Side-chain swaps in a minibinder against a DUF2200 protein

The target was a DUF2200 domain-containing protein from Sphingobacteriaceae.

Target sequence, possibly a single domain: MDNTRVYKMSFAGVYPHYIQKAEKKGRTKAEVDEIIYWLTGYDEDALQQHLDDKTNFETFFAQAPQINPNVSKITGVICGYRVEEIEDKLMQKIRYLDKLVDELAKGKTMEKILRK

Starting minibinder: SDDELIDGLIKLMDEEDPEAVLEKANKHYARLSDIFNNKPGKVIRRLDKFKEKGIISAKEAEDVLEFLIFIAGLFGFDKFIKYVNQ

Computed backbone of the complex, before any changes:
């Protein structure tokens, strides 16, 4: 599965849509930001810098301080793909974020979303 | 028409500017929500017609579908996602 279009999109271009998806279901920007921090190891300042710089997805994930090792506990379908079966590691990271925001939008608690 | 909007989106994806595609899709959010959630078969049929007519290759059609799924996921078009997963 090869969708390089997404890799070159700016994270800033997509980020508002994650927020919108969550807010339509009564969840918050702060909860989306916490998911991003959990997934990538970024803090608030680093996330904002990437948003300001319009960093693309490829670079955004490449510069992440630490992809959370508990991503291995993220399983199931997002956008028609079983996330644990995605072979392309960059696409898999993007789909991890998609999956966690979808769980947020579907009402899952932050405790369950942020795998321990 | 619905077909014209869908066809325009597919053609724009062939131009390889994915942020422009996302911007256009967002401007038409309400209309696309209706099409993708209530008439998802229309989206697939239009894509299949582009492939059948040789306007795009089978590989290009797969790439377009994957990006449409990405957009649908961002916008929360759950019925389209369900439709394509069968």
């Amino acid at each position: 599965m090869d969708n390089t279009r997404v890799y070159k999109m700016s994270f800033a271009g997509v980020y508002p849509h994650y927020i919108q998806k969550a807010e339509k279901k009564g969840r918050t920007k702060a909860e989306v930001d916490e998911i991003i921090y959990w997934l990538t190891g970024y803090d608030e300042d680093a996330l904002q810098q990437h948003l300001d710089d319009k960093t693309n997805f490829e670079t955004f994930f490449a510069q992440a301080p630490q992809i959370n090792p508990n991503v291995s506990k993220i399983t199931g379908v997002i956008c028609g793909y079983r996330v644990e079966e995605i072979e392309d590691k960059l696409m898999q990271k993007i789909r991890y974020l998609d999956k966690l925001v979808d769980e947020l939008a579907k009402g899952k608690t932050m405790e369950k979303i942020l795998r321990k | 028409s619905d077909d014209e909007l869908i066809d325009g989106l597919i053609k724009l994806m062939d131009e390889e500017d994915p942020e422009a595609v996302l911007e256009k899709a967002n401007k038409h959010y309400a209309r696309l929500s209706d099409i993708f959630n209530n008439k998802p078969g229309k989206v697939i049929r239009r894509l299949d017609k582009f492939k059948e007519k040789g306007i795009i290759s089978a590989k290009e059609a797969e790439d377009v579908l994957e990006f449409l799924i990405f957009i649908a996921g961002l916008f929360g078009f759950d019925k389209f996602i369900k439709y394509v997963n069968q």

Every structure and binding outcome described here came from computation rather than experiment.

The first design combined the binder swaps p.Leu22Val and p.Leu74Tyr, and ranked far worse than the start, which remained the incumbent. Leu22 in helix 2 had lain against target Met9, Val14 and His17, and Leu74 in helix 4 against target Val14, His17 and Tyr18. No reliable pose emerged, perhaps because valine underfilled this patch or tyrosine crowded it.

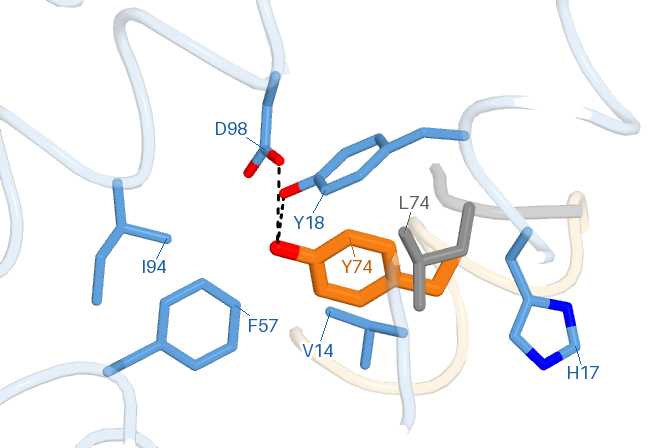
The p.Leu74Tyr swap, old side chain gray and new orange, with target residues including Val14, His17 and Tyr18 in blue. Dashes in these pictures mark polar contacts in a single prediction; the discussion ignores those that don't recur across predictions.

Pairing p.Phe67Lys with p.Ile81Leu left the design far behind in the prediction. Phe67 in helix 4 had covered target Arg5, Val6 and Met9, while Ile81 in helix 5 met target Cys79. The binder could not be placed with confidence. Lysine plausibly suited neither the nonpolar surface nor the arginine, although its effect was not isolated.

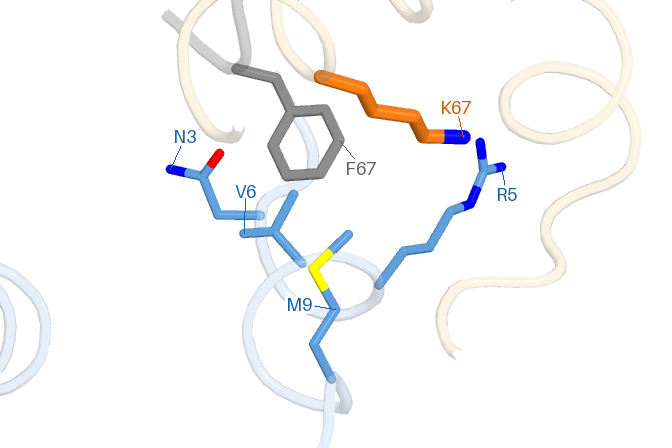
The p.Phe67Lys swap beside target Arg5, Val6 and Met9.

A design with p.Glu66Lys and p.Phe67Leu greatly underperformed in silico. Glu66 in helix 4 had touched target Met1 and hydrogen-bonded to target Tyr81, whereas lysine only grazed target Asp2 and Asn3. Leu67 retained target Val6 alone, suggesting that it could not span the surface covered by the ring.

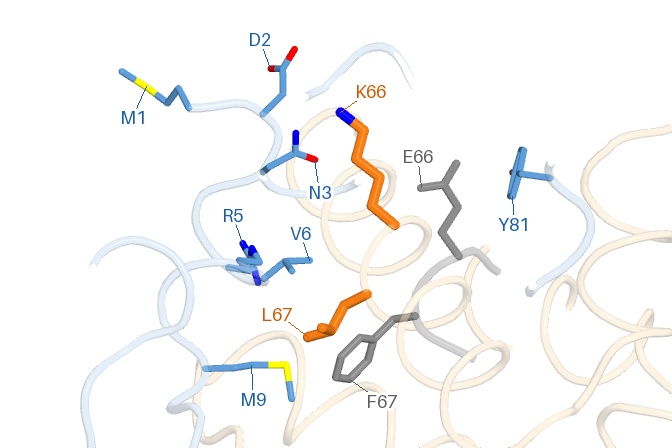
The p.Glu66Lys and p.Phe67Leu swaps with target Met1, Arg5, Val6, Met9 and Tyr81.

Combining p.Met13Ala with p.Phe67Leu produced a design that ranked worse. In helix 1, Ala13 preserved the backbone hydrogen bond to target Arg5, which required no particular side chain. Leu67 reached that arginine but lost target Val6 and Met9. New salt bridges from binder Asp14 and Asp63 to the arginine apparently did not compensate.

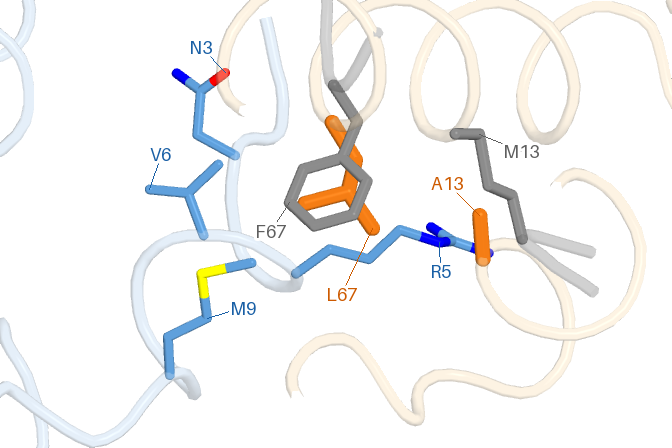
The p.Met13Ala and p.Phe67Leu swaps near target Arg5, Val6 and Met9.

With p.Glu66Leu and p.Phe70Ile, both in helix 4, the design came out far behind in the prediction. Leu66 still met target Met1, but its side chain could not hydrogen-bond to target Tyr81. Phe70 had rested on target Val6 and Val14, and the smaller isoleucine kept only the former as the binder shifted.

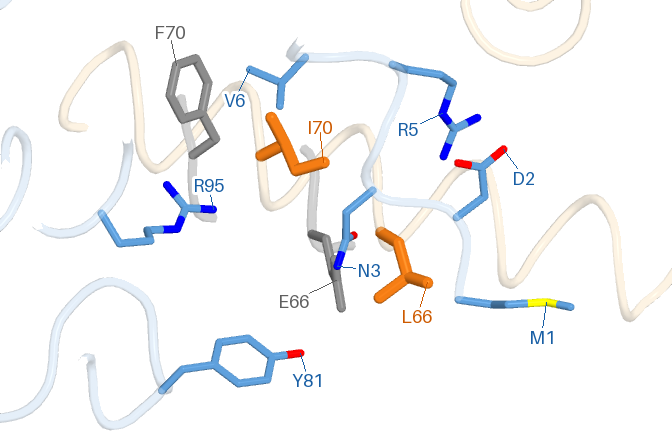
The p.Glu66Leu and p.Phe70Ile swaps with target Met1, Val6 and Tyr81.

The single swap p.Gly76Gln ranked far worse. This loop glycine had scarcely reached target Lys21, and glutamine settled against it. Elsewhere, despite some gains, binder Pro18 lost its packing with target Arg5, as did binder Glu19 with target Met9 and Ser10. The loop may have needed the backbone freedom of glycine.

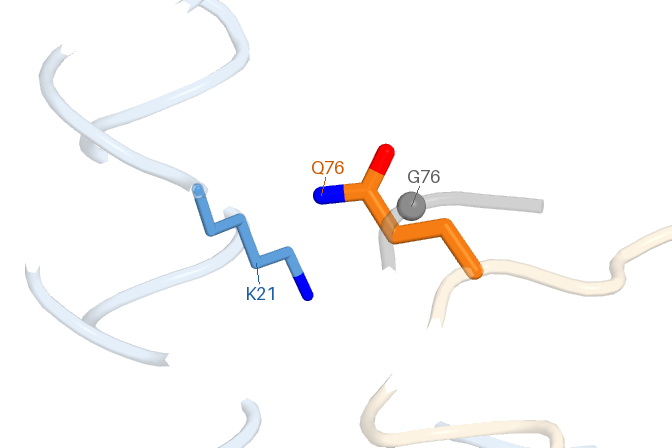
The p.Gly76Gln swap beside target Lys21.

The design carrying p.Glu66Leu and p.Phe70Glu underperformed in silico. Leu66 again lacked the bond to target Tyr81. Glu70 kept target Val6, lost Val14 and formed a salt bridge with Arg5, while the binder moved and its Met13 lost the backbone bond to that arginine. The setback was smaller than with isoleucine at position 70, so charge pairing may have partly offset the missing ring.

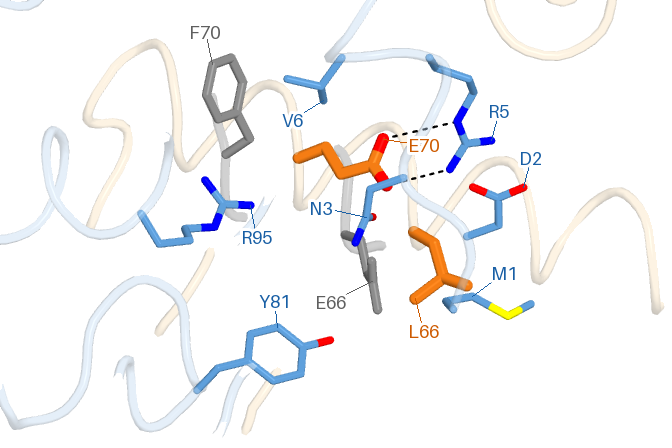
The p.Glu66Leu and p.Phe70Glu swaps with target Met1, Arg5, Val6 and Tyr81.

Together, p.Met13Ala and p.Glu19Asp ranked better and gave a new incumbent. Ala13 held the backbone bond to target Arg5. In helix 2, the shorter Asp19 kept a hydrogen bond to the backbone of target Ser10, but gave up glutamate's other bond to that serine and its packing on target Met9 and Ser10. Binder Pro18 gained target Lys8, and binder Leu22 exchanged target His17 for Gly13. Helix 2 may have seated more favorably, though neither swap could be credited alone.

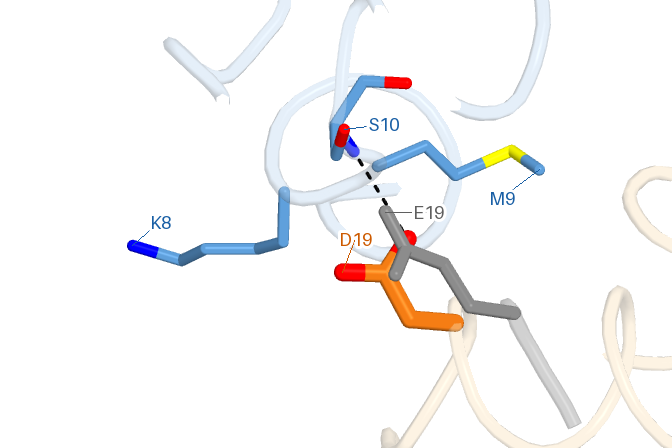
The p.Glu19Asp swap near target Lys8, Met9 and Ser10.

Adding p.Glu60Asp put the design ahead in the prediction, and it became the incumbent. Neither acid at this helix 4 position made a lasting target contact. Nearby, binder Asp63 lost a backbone hydrogen bond with target Asn3 and came against target Asp2, which binder Glu16 also approached. These encounters between like charges did not readily explain the gain.

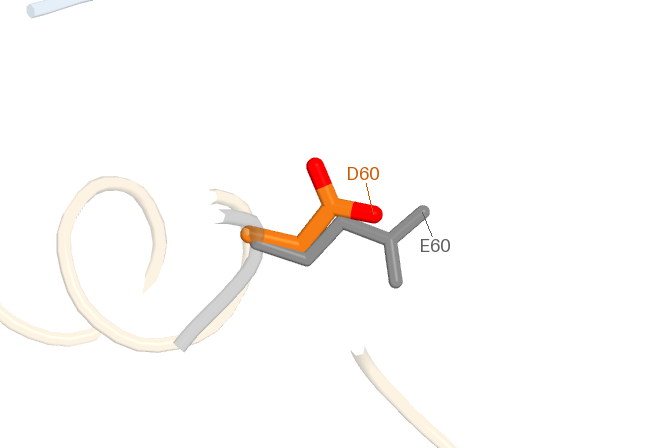
The p.Glu60Asp swap, with no target residue near enough to draw.

The design adding p.Ile44Val and p.Val64Ile outperformed the incumbent in silico and replaced it. Position 44 in helix 3 had no steady target partner, and position 64 in helix 4 only brushed target Arg5, before and after. Binder Asp19 gained packing on target Met9, and binder Glu16 withdrew from target Asp2 and Arg5. Repacking within the binder may have adjusted the interface indirectly.

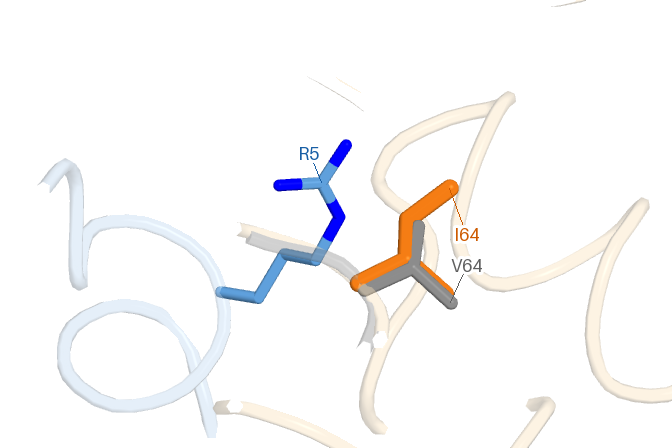
The p.Val64Ile swap beside target Arg5.

On that background, p.Asp19Val ranked far worse. Aspartate had touched target Met9 and bonded to the backbone of target Ser10, whereas valine made no persistent contact. Both glutamate and aspartate had supplied that bond, suggesting that the site favored a hydrogen-bond acceptor.

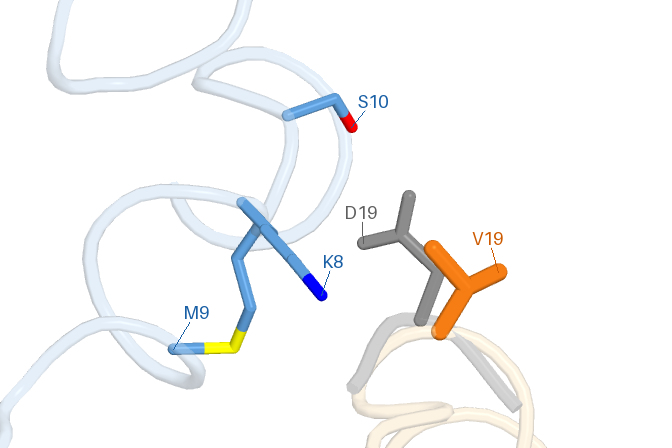
The p.Asp19Val swap near target Lys8, Met9 and Ser10.

The pair p.Pro18Leu and p.Ile69Leu came out far behind in the prediction. In helix 2, Leu18 met target Arg5, Lys8 and Met9 just as proline had, and position 69 in helix 4 stayed marginal near target Cys79. However, binder Asp19 lost its hold on target Met9 and Ser10. The rigid proline may have helped to position its neighbor.

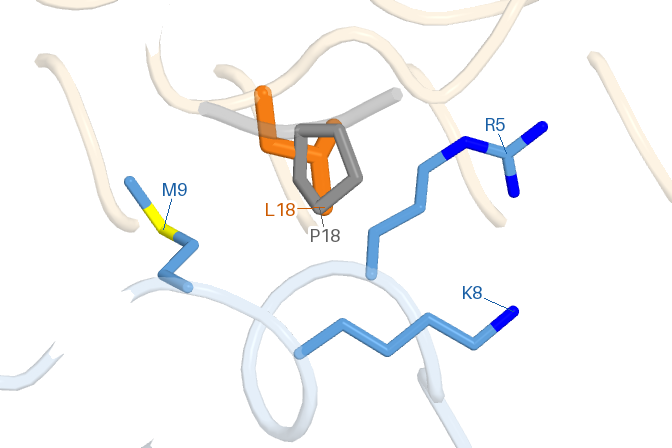
The p.Pro18Leu swap with target Arg5, Lys8 and Met9.

Restoring two starting residues through p.Ala13Met and p.Ile64Val made the design underperform heavily in silico. Position 13 kept its backbone bond to target Arg5, and position 64 its glancing contact with the same residue. At least one of the reversed swaps appeared to matter, but the contacts did not show why.

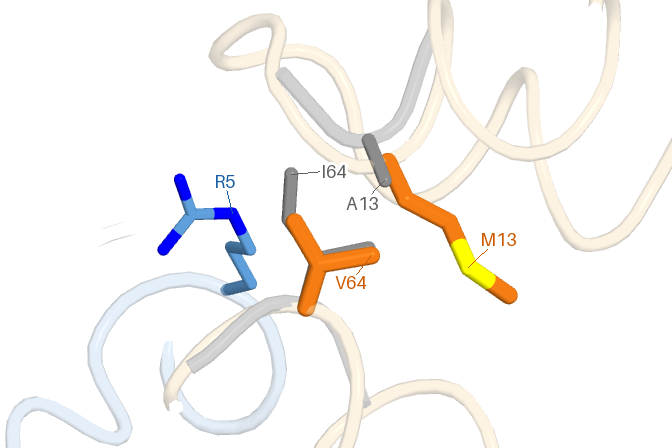
The p.Ala13Met and p.Ile64Val swaps beside target Arg5.

A design with p.Glu66Leu and p.Phe67Leu ranked worse than the incumbent. Leu66 kept target Met1 without the bond to Tyr81, and Leu67 kept target Arg5 without Val6 or Met9. Binder Leu22 and Phe70 gained contact with target Val14, seemingly too little to replace what was lost.

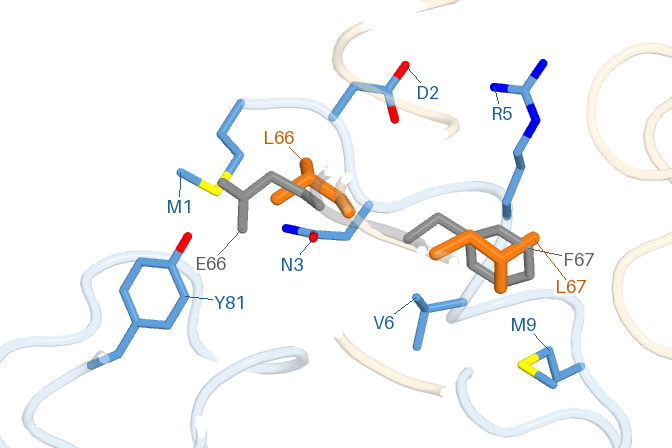
The p.Glu66Leu and p.Phe67Leu swaps with target Met1, Arg5, Val6, Met9 and Tyr81.

The prediction placed p.Phe67Ile with p.Asn85Gly far behind. Ile67 reached target Arg5 and Val6 but missed Met9. In helix 5, Asn85 had hydrogen-bonded to the backbone of target Cys79, while glycine, lacking a side chain, merely skimmed target Gly80. Either loss could have contributed.

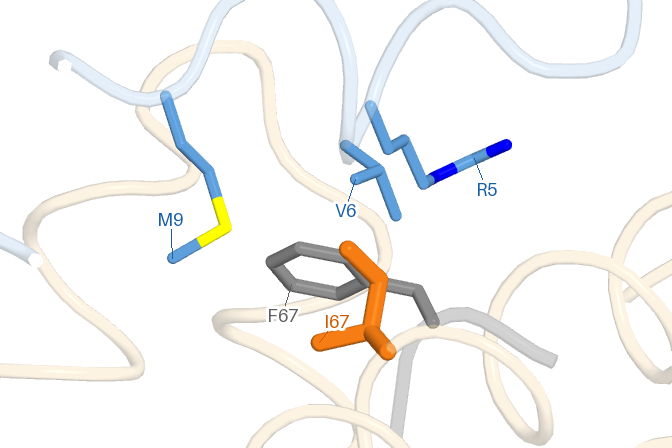
The p.Phe67Ile swap near target Arg5, Val6 and Met9.

The swap p.Asp14Glu ranked about level with the incumbent and was not kept. Both acids at this helix 1 position only grazed target Arg5, so the extra methylene probably had little to act on.

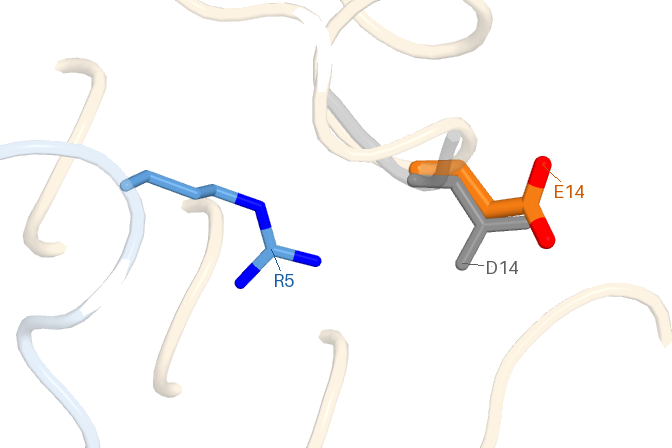
The p.Asp14Glu swap beside target Arg5.

With p.Asp63Arg, the design ranked far worse. Asp63 in helix 4 had lain against target Asp2 and hydrogen-bonded to its backbone despite their like charges. Arginine offered the complementary charge, yet made only faint contact with target Asp2, Asn3 and Arg5. Close fit and the backbone bond seemingly outweighed the repulsion between the acids.

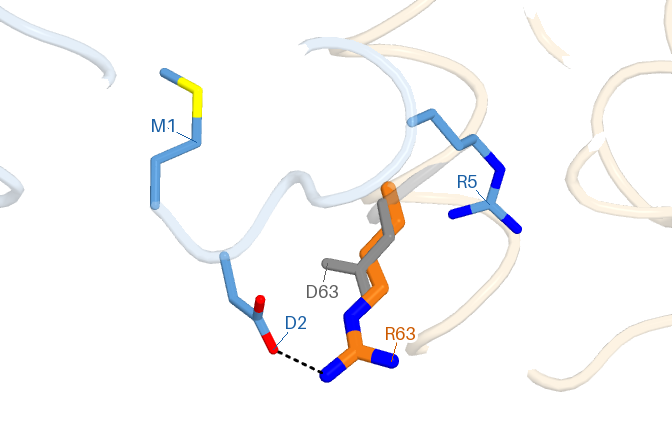
The p.Asp63Arg swap with target Met1, Asp2 and Arg5.

The best design overall carried p.Met13Ala, p.Glu19Asp, p.Ile44Val, p.Glu60Asp and p.Val64Ile. It ranked far better than the start, and its interface was predicted with confidence.

Final minibinder: SDDELIDGLIKLADEEDPDAVLEKANKHYARLSDIFNNKPGKVVRRLDKFKEKGIISAKDAEDILEFLIFIAGLFGFDKFIKYVNQ

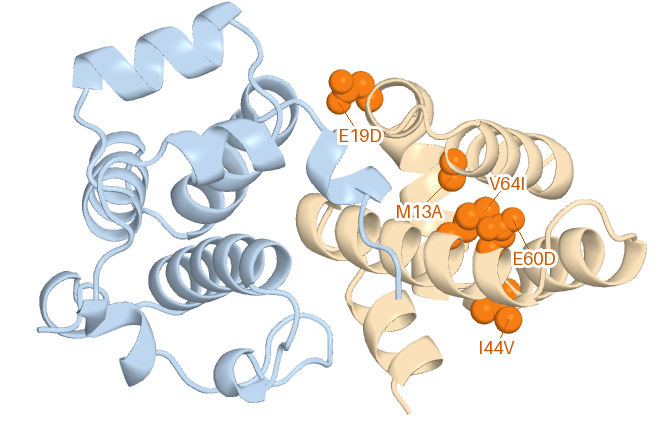
The final complex, target pale blue and binder pale orange, with side chains that differ from the start as orange spheres.

The predictions favored a nonpolar center on binder helix 4. In the final model, Phe67 covered target Arg5, Val6 and Met9; Phe70 met target Val6, Met9, Phe57 and Ile94; and Leu74 lay on target Val14, His17 and Tyr18. Every design that replaced either phenylalanine fell behind, although each carried a second swap. Binder Pro18 and Leu22 extended the packing around target Met9, and binder Phe75 and Ile81 rested on target His17 and Cys79, respectively.

Around this center, the predictions favored short polar side chains bonded to the target backbone: binder Asp19 to Ser10, Asp63 to Asp2 and, less certainly, Asn85 to Cys79. They also favored keeping binder Glu66 for target Tyr81, together with Ala13, Val44, Asp60 and Ile64, whose side chains probably acted indirectly where they mattered. They weighed against smaller or charged replacements for the central rings, valine at binder position 19, arginine at 63 and glutamine in place of the loop glycine at 76.